# Minibinder variants against 6-carboxy-5,6,7,8-tetrahydropterin synthase

The target is a bacterial 6-carboxy-5,6,7,8-tetrahydropterin synthase.

Target sequence: MEEIELSKTFGFEAAHFLPNVPEGHKCKRMHGHSFRFAVYLKGEIDPHTGWIMDFGELKSIVKPILDEHLDHYVLNDVPGLENPTSENIAVWLWNQLKPKLPLLDKITLYETCTSSCVYRGPKK

Starting binder, the first reference: GEPFDESLPVPEQIRFVLKLLRKNAKKYKARLKAAHKIFFEQIGDEDPSDKELEKAFKKAIRIIRGQ

Predicted complex (target, then binder):
Amino acid sequence: MEEIELSKTFGFEAAHFLPNVPEGHKCKRMHGHSFRFAVYLKGEIDPHTGWIMDFGELKSIVKPILDEHLDHYVLNDVPGLENPTSENIAVWLWNQLKPKLPLLDKITLYETCTSSCVYRGPKK
Amino acid sequence: GEPFDESLPVPEQIRFVLKLLRKNAKKYKARLKAAHKIFFEQIGDEDPSDKELEKAFKKAIRIIRGQ
């Protein structure tokens, strides 16, 4: 059985501030980013369809979460994101997505073009 | 339309503009793209003055509302 990693990228625009950084840090002020993230699924190829999952179905699961909670919001107002570091956003996304995407293997989040974090789910 | 209140702290002004963008997202795509660009470039800028932010927010709101 061949095991494949599949990914799709998504984005959202949001404002946030980091309440627990040192005084005077620029991130303590509310500011905005074009966030990008990738959802990675790992699984076996379905012998009938030839895919792990339909990309359209993946989009239909992820997109509502972005539209309802993240895109054009202040992330600090989202329950569970009161301290919305890249790390905490990635964990939050995992927690929202994993129940709907059992094959979810990792999330990569880009707060800027050059800064990212990778979350692979809770430790076992 | 709820009036823009420039006397509010900057975070509340940001919340107002984000809400306006969301409410109008489906109706005026090209116009909202311009307002979105102005708004997000300004709130992502390093150390803008409150006066610069207010000016940009007013401009974005005018574009969103077709004024």
């Amino acid at each position: 059985m061949e095991e494949i990693e599949l990914s799709k990228t998504f984005g959202f625009e949001a404002a946030h501030f980091l309440p627990n950084v040192p005084e005077g840090h620029k991130c303590k002020r509310m500011h905005g980013h074009s966030f990008r993230f990738a959802v990675y699924l790992k699984g076996e190829i379905d012998p009938h369809t030839g895919w792990i999952m339909d990309f359209g179905e993946l989009k239909s699961i992820v997109k509502p979460i972005l539209d309802e909670h993240l895109d054009h919001y202040v992330l600090n107002d989202v329950p569970g994101l009161e301290n919305p570091t890249s790390e905490n956003i990635a964990v939050w996304l995992w927690n929202q997505l994993k129940p709907k995407l059992p094959l979810l293997d990792k999330i990569t989040l880009y707060e800027t073009c050059t800064s990212s974090c990778v979350y692979r789910g809770p430790k076992k | 339309g709820e009036p823009f209140d420039e006397s509010l702290p900057v975070p509340e002004q940001i919340r107002f503009v984000l809400k306006l963008l969301r409410k109008n997202a489906k109706k005026y795509k090209a116009r909202l793209k311009a307002a979105h660009k102005i708004f997000f470039e300004q709130i992502g800028d390093e150390d803008p003055s409150d006066k610069e932010l207010e000016k940009a927010f007013k401009k974005a709101i005018r574009i969103i509302r077709g004024q």

All structures and binding outcomes here come from computer prediction, not from measurement.

1. The first mutant swaps binder Arg15 to Thr and Asp45 to Glu. Arg15, in helix 1, rests on target Val74 and forms a salt bridge with target Asp77, while loop residue Asp45 grazes target Arg29. This mutant should bind less tightly than the reference, according to the prediction. It has no reliable placement on the target. Losing the salt bridge is a plausible cause, though the two swaps are not tested separately.

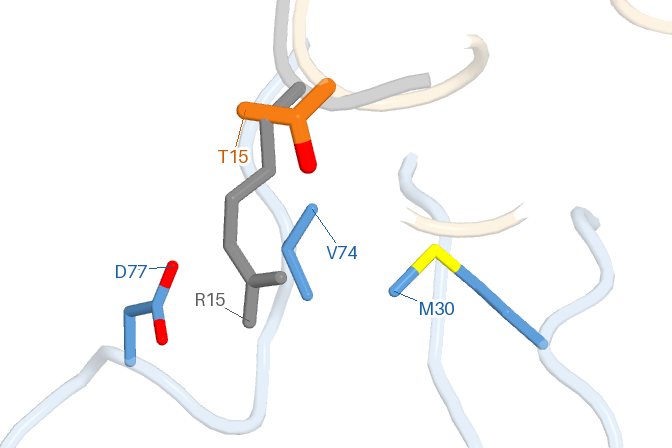
Arg15 to Thr near target Met30, Val74 and Asp77, with the old side chain gray, the new one orange and target residues blue. The close-ups each come from a single predicted structure, whose polar contacts are dashed; the discussion ignores those that don't recur across predictions.

2. Binder Arg22 to Phe replaces a helix 1 residue that lies against target His72 and Tyr73 and hydrogen bonds to the His72 backbone. As modelled, the swap seems unfavorable to binding. The mutant's position is uncertain. A phenyl ring offers surface for contact but no hydrogen bond donor, which may explain the loss.

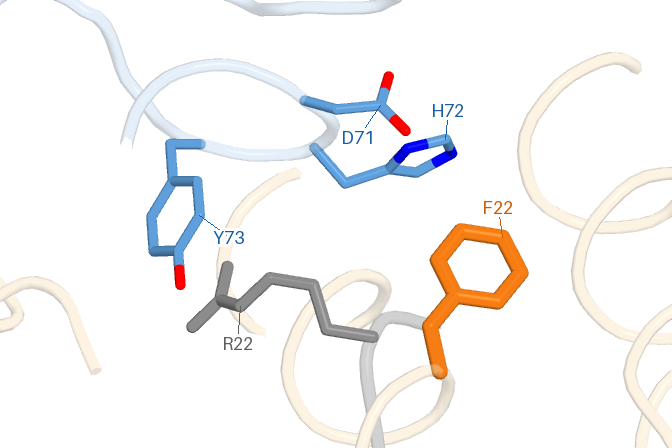
Arg22 to Phe, overlaid on the reference pose, with target Asp71, His72 and Tyr73.

3. Glu46 to Asp shortens a binder loop residue that only brushes target Arg29. If you make this swap, predicted binding stays about where it is. Asp46 makes no lasting contact, suggesting that the glutamate contributes little. The reference is unchanged.

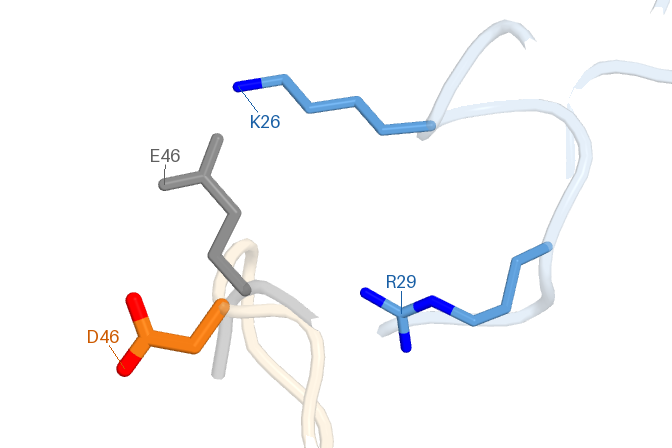
Glu46 to Asp, with target Lys26 and Arg29.

4. Binder Arg22 to Leu puts an aliphatic side chain where arginine meets target Tyr73 and His72 and bonds to the latter's backbone. In the computation, this appears to compromise binding. No dependable pose emerges. Like phenylalanine, leucine cannot supply the side-chain hydrogen bond, so nonpolar bulk alone is probably not enough here.

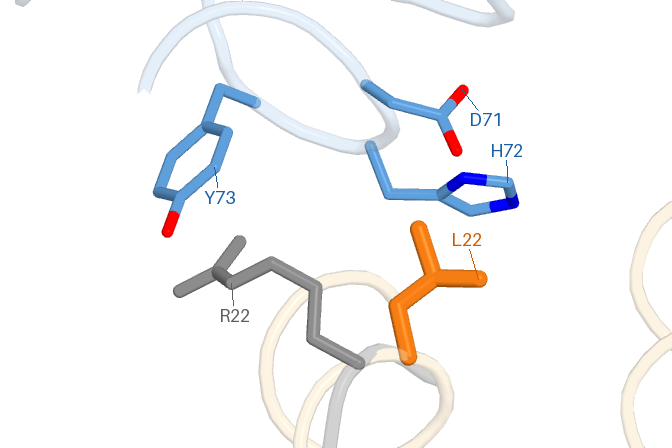
Arg22 to Leu, overlaid on the reference pose, with target Asp71, His72 and Tyr73.

5. Binder Arg15 to Gln removes the charge from the residue that contacts target Val74 and pairs with target Asp77. The predicted effect on binding is a probable impairment. The binder cannot be placed with confidence. Glutamine is polar but shorter and neutral, so arginine's reach or charge likely matters.

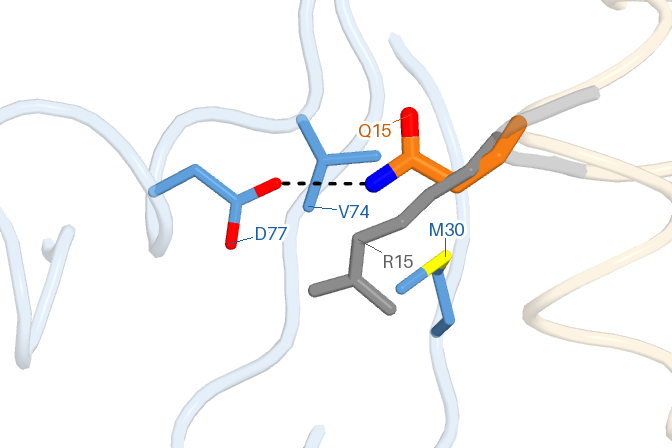
Arg15 to Gln, with target Met30, Val74 and Asp77.

6. This mutant combines binder Leu32 to Val and Glu46 to Phe. Leu32, in helix 2, has no regular partner on the target, and Glu46 skims target Arg29. The mutant is expected to bind far more tightly than the reference, and it becomes the new reference with both swaps. Phe46 settles against target Lys26, Cys27 and His31 and makes a backbone hydrogen bond with target Arg29. Val32 stays out of contact, and binder His36 stops leaning on target His72 but keeps its hydrogen bond there. The ring probably helps by covering a patch that glutamate leaves unused, although a contribution from Val32 cannot be excluded.

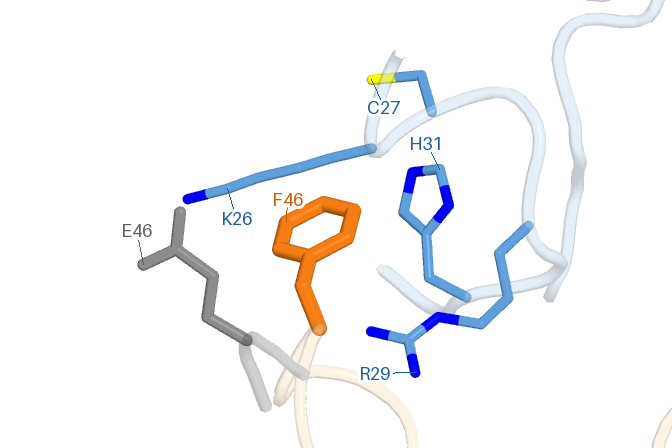
Glu46 to Phe, with target Lys26, Cys27, Arg29 and His31.

7. Binder Arg22 to Leu is now made in the new reference, where arginine still touches target His72 and Tyr73 and bonds to the His72 backbone. In the model, it seems strongly unfavorable to binding. Leu22 touches both residues but lacks the hydrogen bond. Binder His36 also moves against target His72, while binder Phe40 loses that contact. Since leucine keeps the same neighbors, the missing bond is again the likeliest cause.

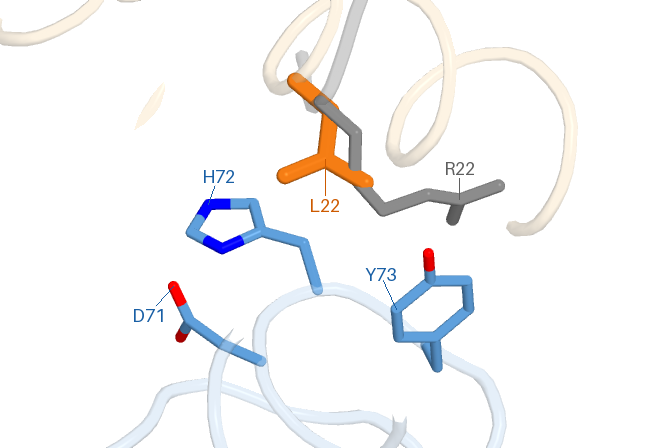
Arg22 to Leu, with target Asp71, His72 and Tyr73.

8. Binder Arg15 to Leu is paired with Ile43 to Tyr. Arg15 engages target Val74 and Asp77, and Ile43, in helix 2, sits on target Gly32 with a hydrogen bond between their backbones. With both swaps, predicted binding goes down sharply. There is no trustworthy pose to inspect. Leucine cannot form the salt bridge, and tyrosine may crowd the close approach of the backbones, but their shares of the loss are unknown.

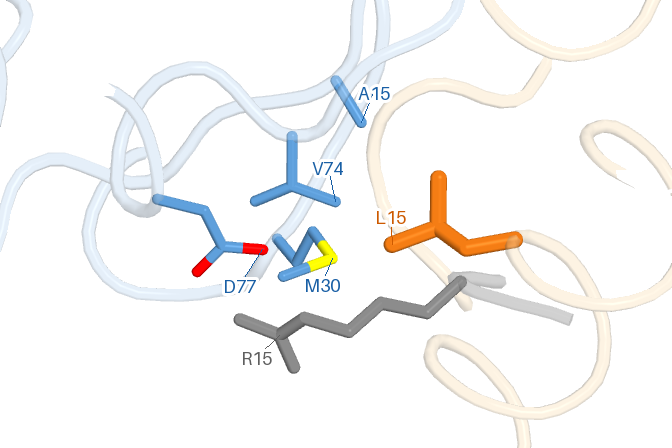
Arg15 to Leu, overlaid on the reference pose, with target Ala15, Met30, Val74 and Asp77.

9. Binder Phe40 to Leu replaces a helix 2 ring that spans target Glu13, Ala14, Gly32 and His72. By the prediction, this appears to compromise binding severely. Leu40 reaches only Glu13, and binder His36 comes to rest on target His72. Leucine is still hydrophobic, but it is probably too small to fill the space that the ring occupies.

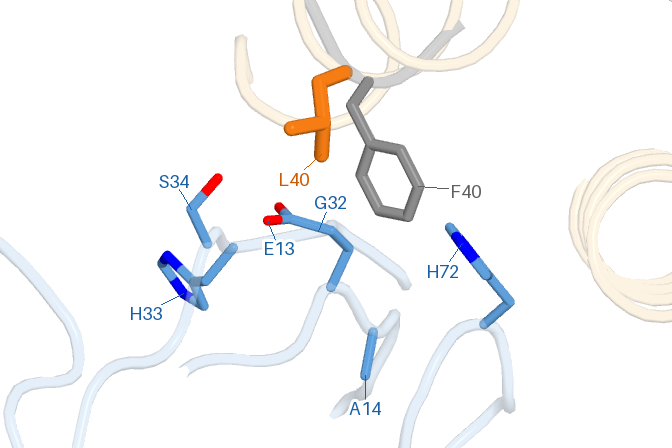
Phe40 to Leu, with target Glu13, Ala14, Gly32, His33, Ser34 and His72.

10. Binder Arg15 to Leu is made alone, at the contact with target Val74 and Asp77. The computed verdict is a probable large impairment of binding. The mutant finds no well-defined position. Leucine could in principle suit the valine but offers the aspartate nothing, which again points to the salt bridge. This swap is thus enough for a large loss without Tyr43.

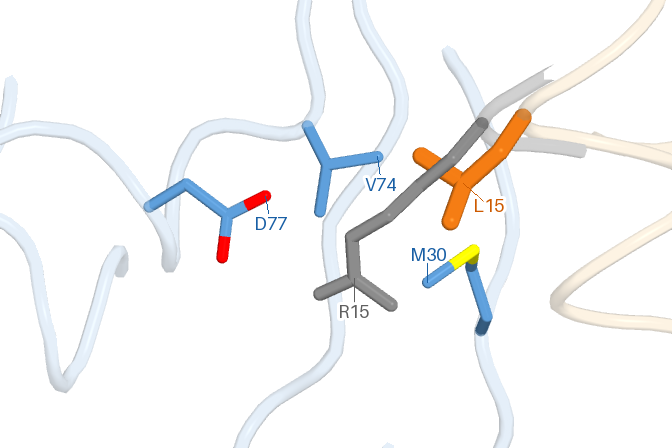
Arg15 to Leu, with target Met30, Val74 and Asp77.

11. Leu18 to Thr and Leu21 to His both alter helix 1 of the binder. Leu18 lies against target His72 and Tyr73, and Leu21 against the same histidine. By the model, this mutant should bind much less tightly than the reference. Its placement is unresolved. The two more polar side chains likely give poorer cover to the target's rings, though either swap could dominate.

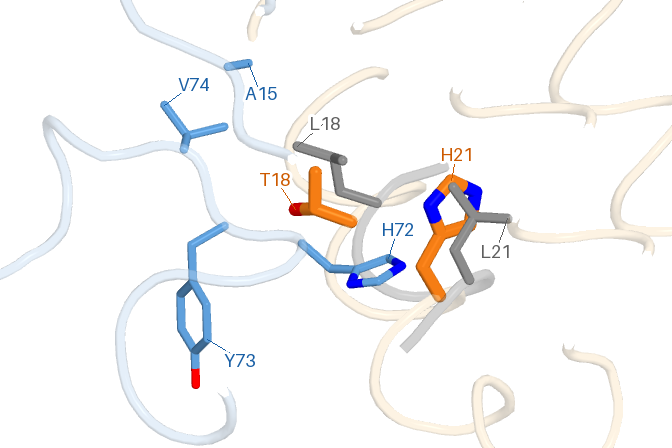
Leu18 to Thr and Leu21 to His, with target Ala15, His72, Tyr73 and Val74.

12. Binder Arg15 to Ala comes with His36 to Tyr. Arg15 meets target Val74 and Asp77, while His36, in helix 2, touches target Glu13 and hydrogen bonds to target His72. Modelled in the reference, the pair seems highly unfavorable to binding. The new contacts cannot be read reliably. Losing the arginine may be explanation enough, so this mutant says little about Tyr36 itself.

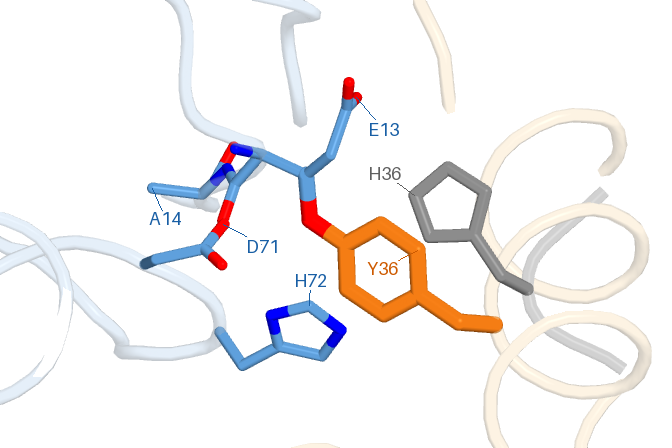
His36 to Tyr, with target Glu13, Ala14, Asp71 and His72.

13. Binder Ile43 to Val trims a carbon from the residue that rests on target Gly32 and bonds to its backbone. If you make this swap, predicted binding goes down. Val43 keeps the backbone hydrogen bond but lies against target His31 instead of Gly32. The longer isoleucine presumably fits better over the glycine, which has no side chain to fill the gap.

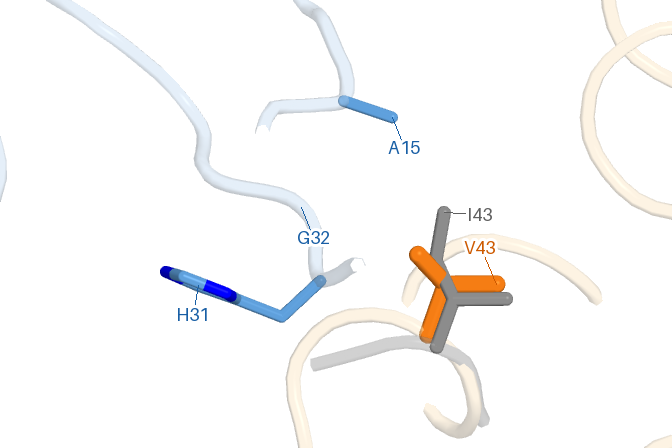
Ile43 to Val, with target Ala15, His31 and Gly32.

14. Binder Val10 to Leu and Glu12 to Asp change two helix 1 residues with no consistent target contact. In the computation, the pair appears to be neutral for binding, and it is not carried forward. Leu10 reaches target Arg29, while Asp12 remains uninvolved. An added contact at the rim may simply be worth little.

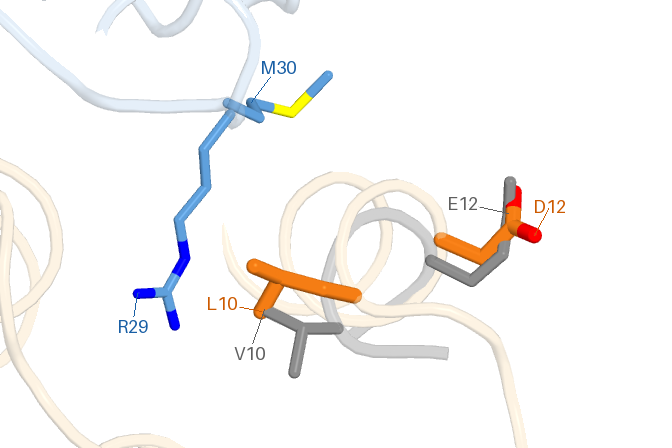
Val10 to Leu and Glu12 to Asp, with target Arg29 and Met30.

15. Binder Pro11 to Trp is combined with Phe40 to Lys. Pro11, in helix 1, touches target Met30, and Phe40 covers target Glu13, Ala14, Gly32 and His72. The prediction for binding is a probable severe impairment. No convincing pose is found. Lysine would put a charge where even leucine is a poor substitute for the ring, and tryptophan may be too bulky beside the methionine. The two effects cannot be separated.

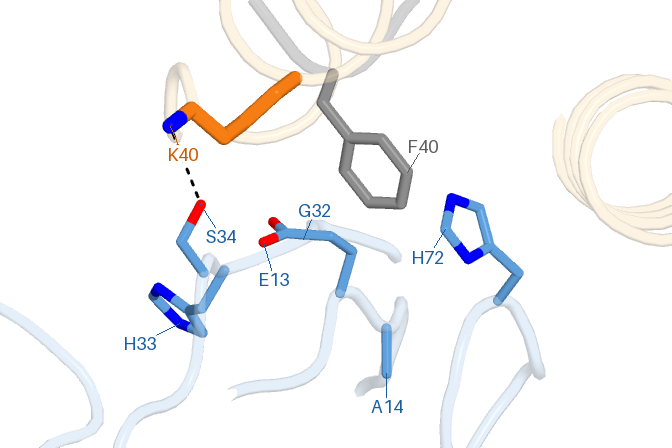
Phe40 to Lys, with target Glu13, Ala14, Gly32, His33, Ser34 and His72.

16. Binder Gln42 to Ala shortens a helix 2 residue that has no stable contact with the target. This mutant is expected to bind more tightly than the reference and takes its place. Ala42 has no target partner either, but binder Asp47 gains a salt bridge with target Arg29, and binder Phe46 loses touch with target His31. Alanine favors helices and might steady the approach to the loop, though the contacts do not clearly explain the gain.

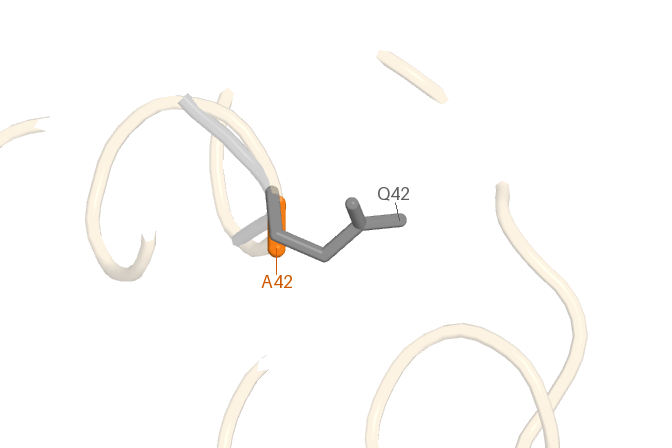
Gln42 to Ala, with no target residue near enough to be drawn.

17. Binder His36 to Glu replaces the ring that touches target Glu13 and hydrogen bonds to target His72. As modelled, the swap seems unfavorable to binding. Glu36 holds no persistent contact, and the binder adopts a different pose. The lost hydrogen bond and repulsion from target Glu13 are both plausible reasons.

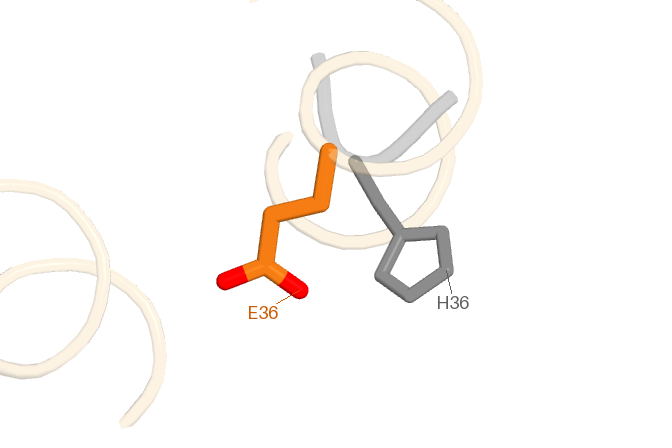
His36 to Glu, with the reference binder overlaid on the new pose and no target residue near enough to be drawn.

18. Pro48 to Lys changes a binder loop residue in faint contact with target Arg29. If you make this swap, predicted binding goes up, and the mutant becomes the reference. Lys48 forms a backbone hydrogen bond with target Arg29, whose salt bridge with binder Asp47 is lost. Binder Phe46 regains close contact with target Lys26, Cys27 and His31. Proline restricts the backbone and has no amide hydrogen, so the gain may owe more to removing proline than to adding a charge.

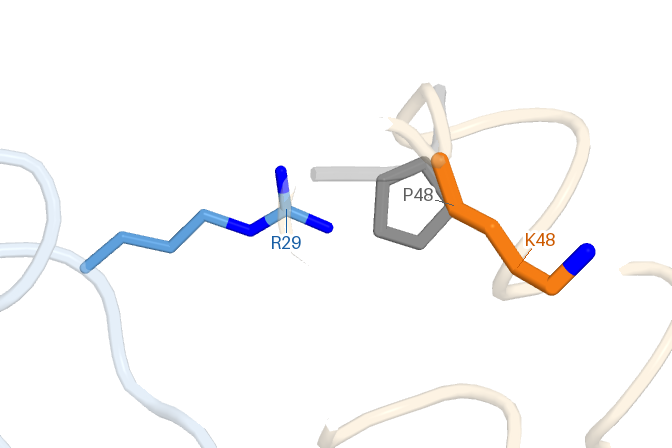
Pro48 to Lys, with target Arg29.

The best design overall is mutant 18, which carries Leu32 to Val, Gln42 to Ala, Glu46 to Phe and Pro48 to Lys. It is predicted to bind far better than the starting binder, and its interface is modelled with confidence.

Final sequence: GEPFDESLPVPEQIRFVLKLLRKNAKKYKARVKAAHKIFFEAIGDFDKSDKELEKAFKKAIRIIRGQ

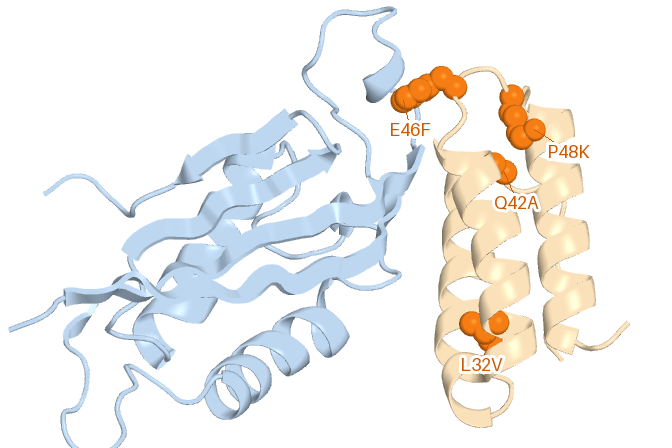
The whole final complex, with the target pale blue, the binder pale orange and side chains that differ from the start as orange spheres.

On binder helix 1, the predictions favor two arginines flanking a hydrophobic patch. Arg15 pairs with target Asp77, Arg22 bonds to the backbone of target His72, and Leu18 and Leu21 together cover target His72 and Tyr73. Binder Pro11 and Ile14 add nonpolar contact with target Met30, though neither is tested alone.

On binder helix 2, they favor His36 as a hydrogen bond partner for target His72, the broad aromatic ring of Phe40 across target Glu13, Ala14, Gly32 and His72, and Ile43 rather than valine over target Gly32. Alanine is preferred to glutamine at binder position 42, outside the contact surface. In the binder loop, the favored arrangement has Phe46, introduced together with Val32, against target Lys26, Cys27 and His31, and Lys48 in place of proline, with both loop residues making backbone hydrogen bonds to target Arg29.

The predictions argue against neutral replacements for either arginine, making both helix 1 contact leucines polar, shrinking Phe40 or Ile43, and placing an acidic side chain at binder position 36.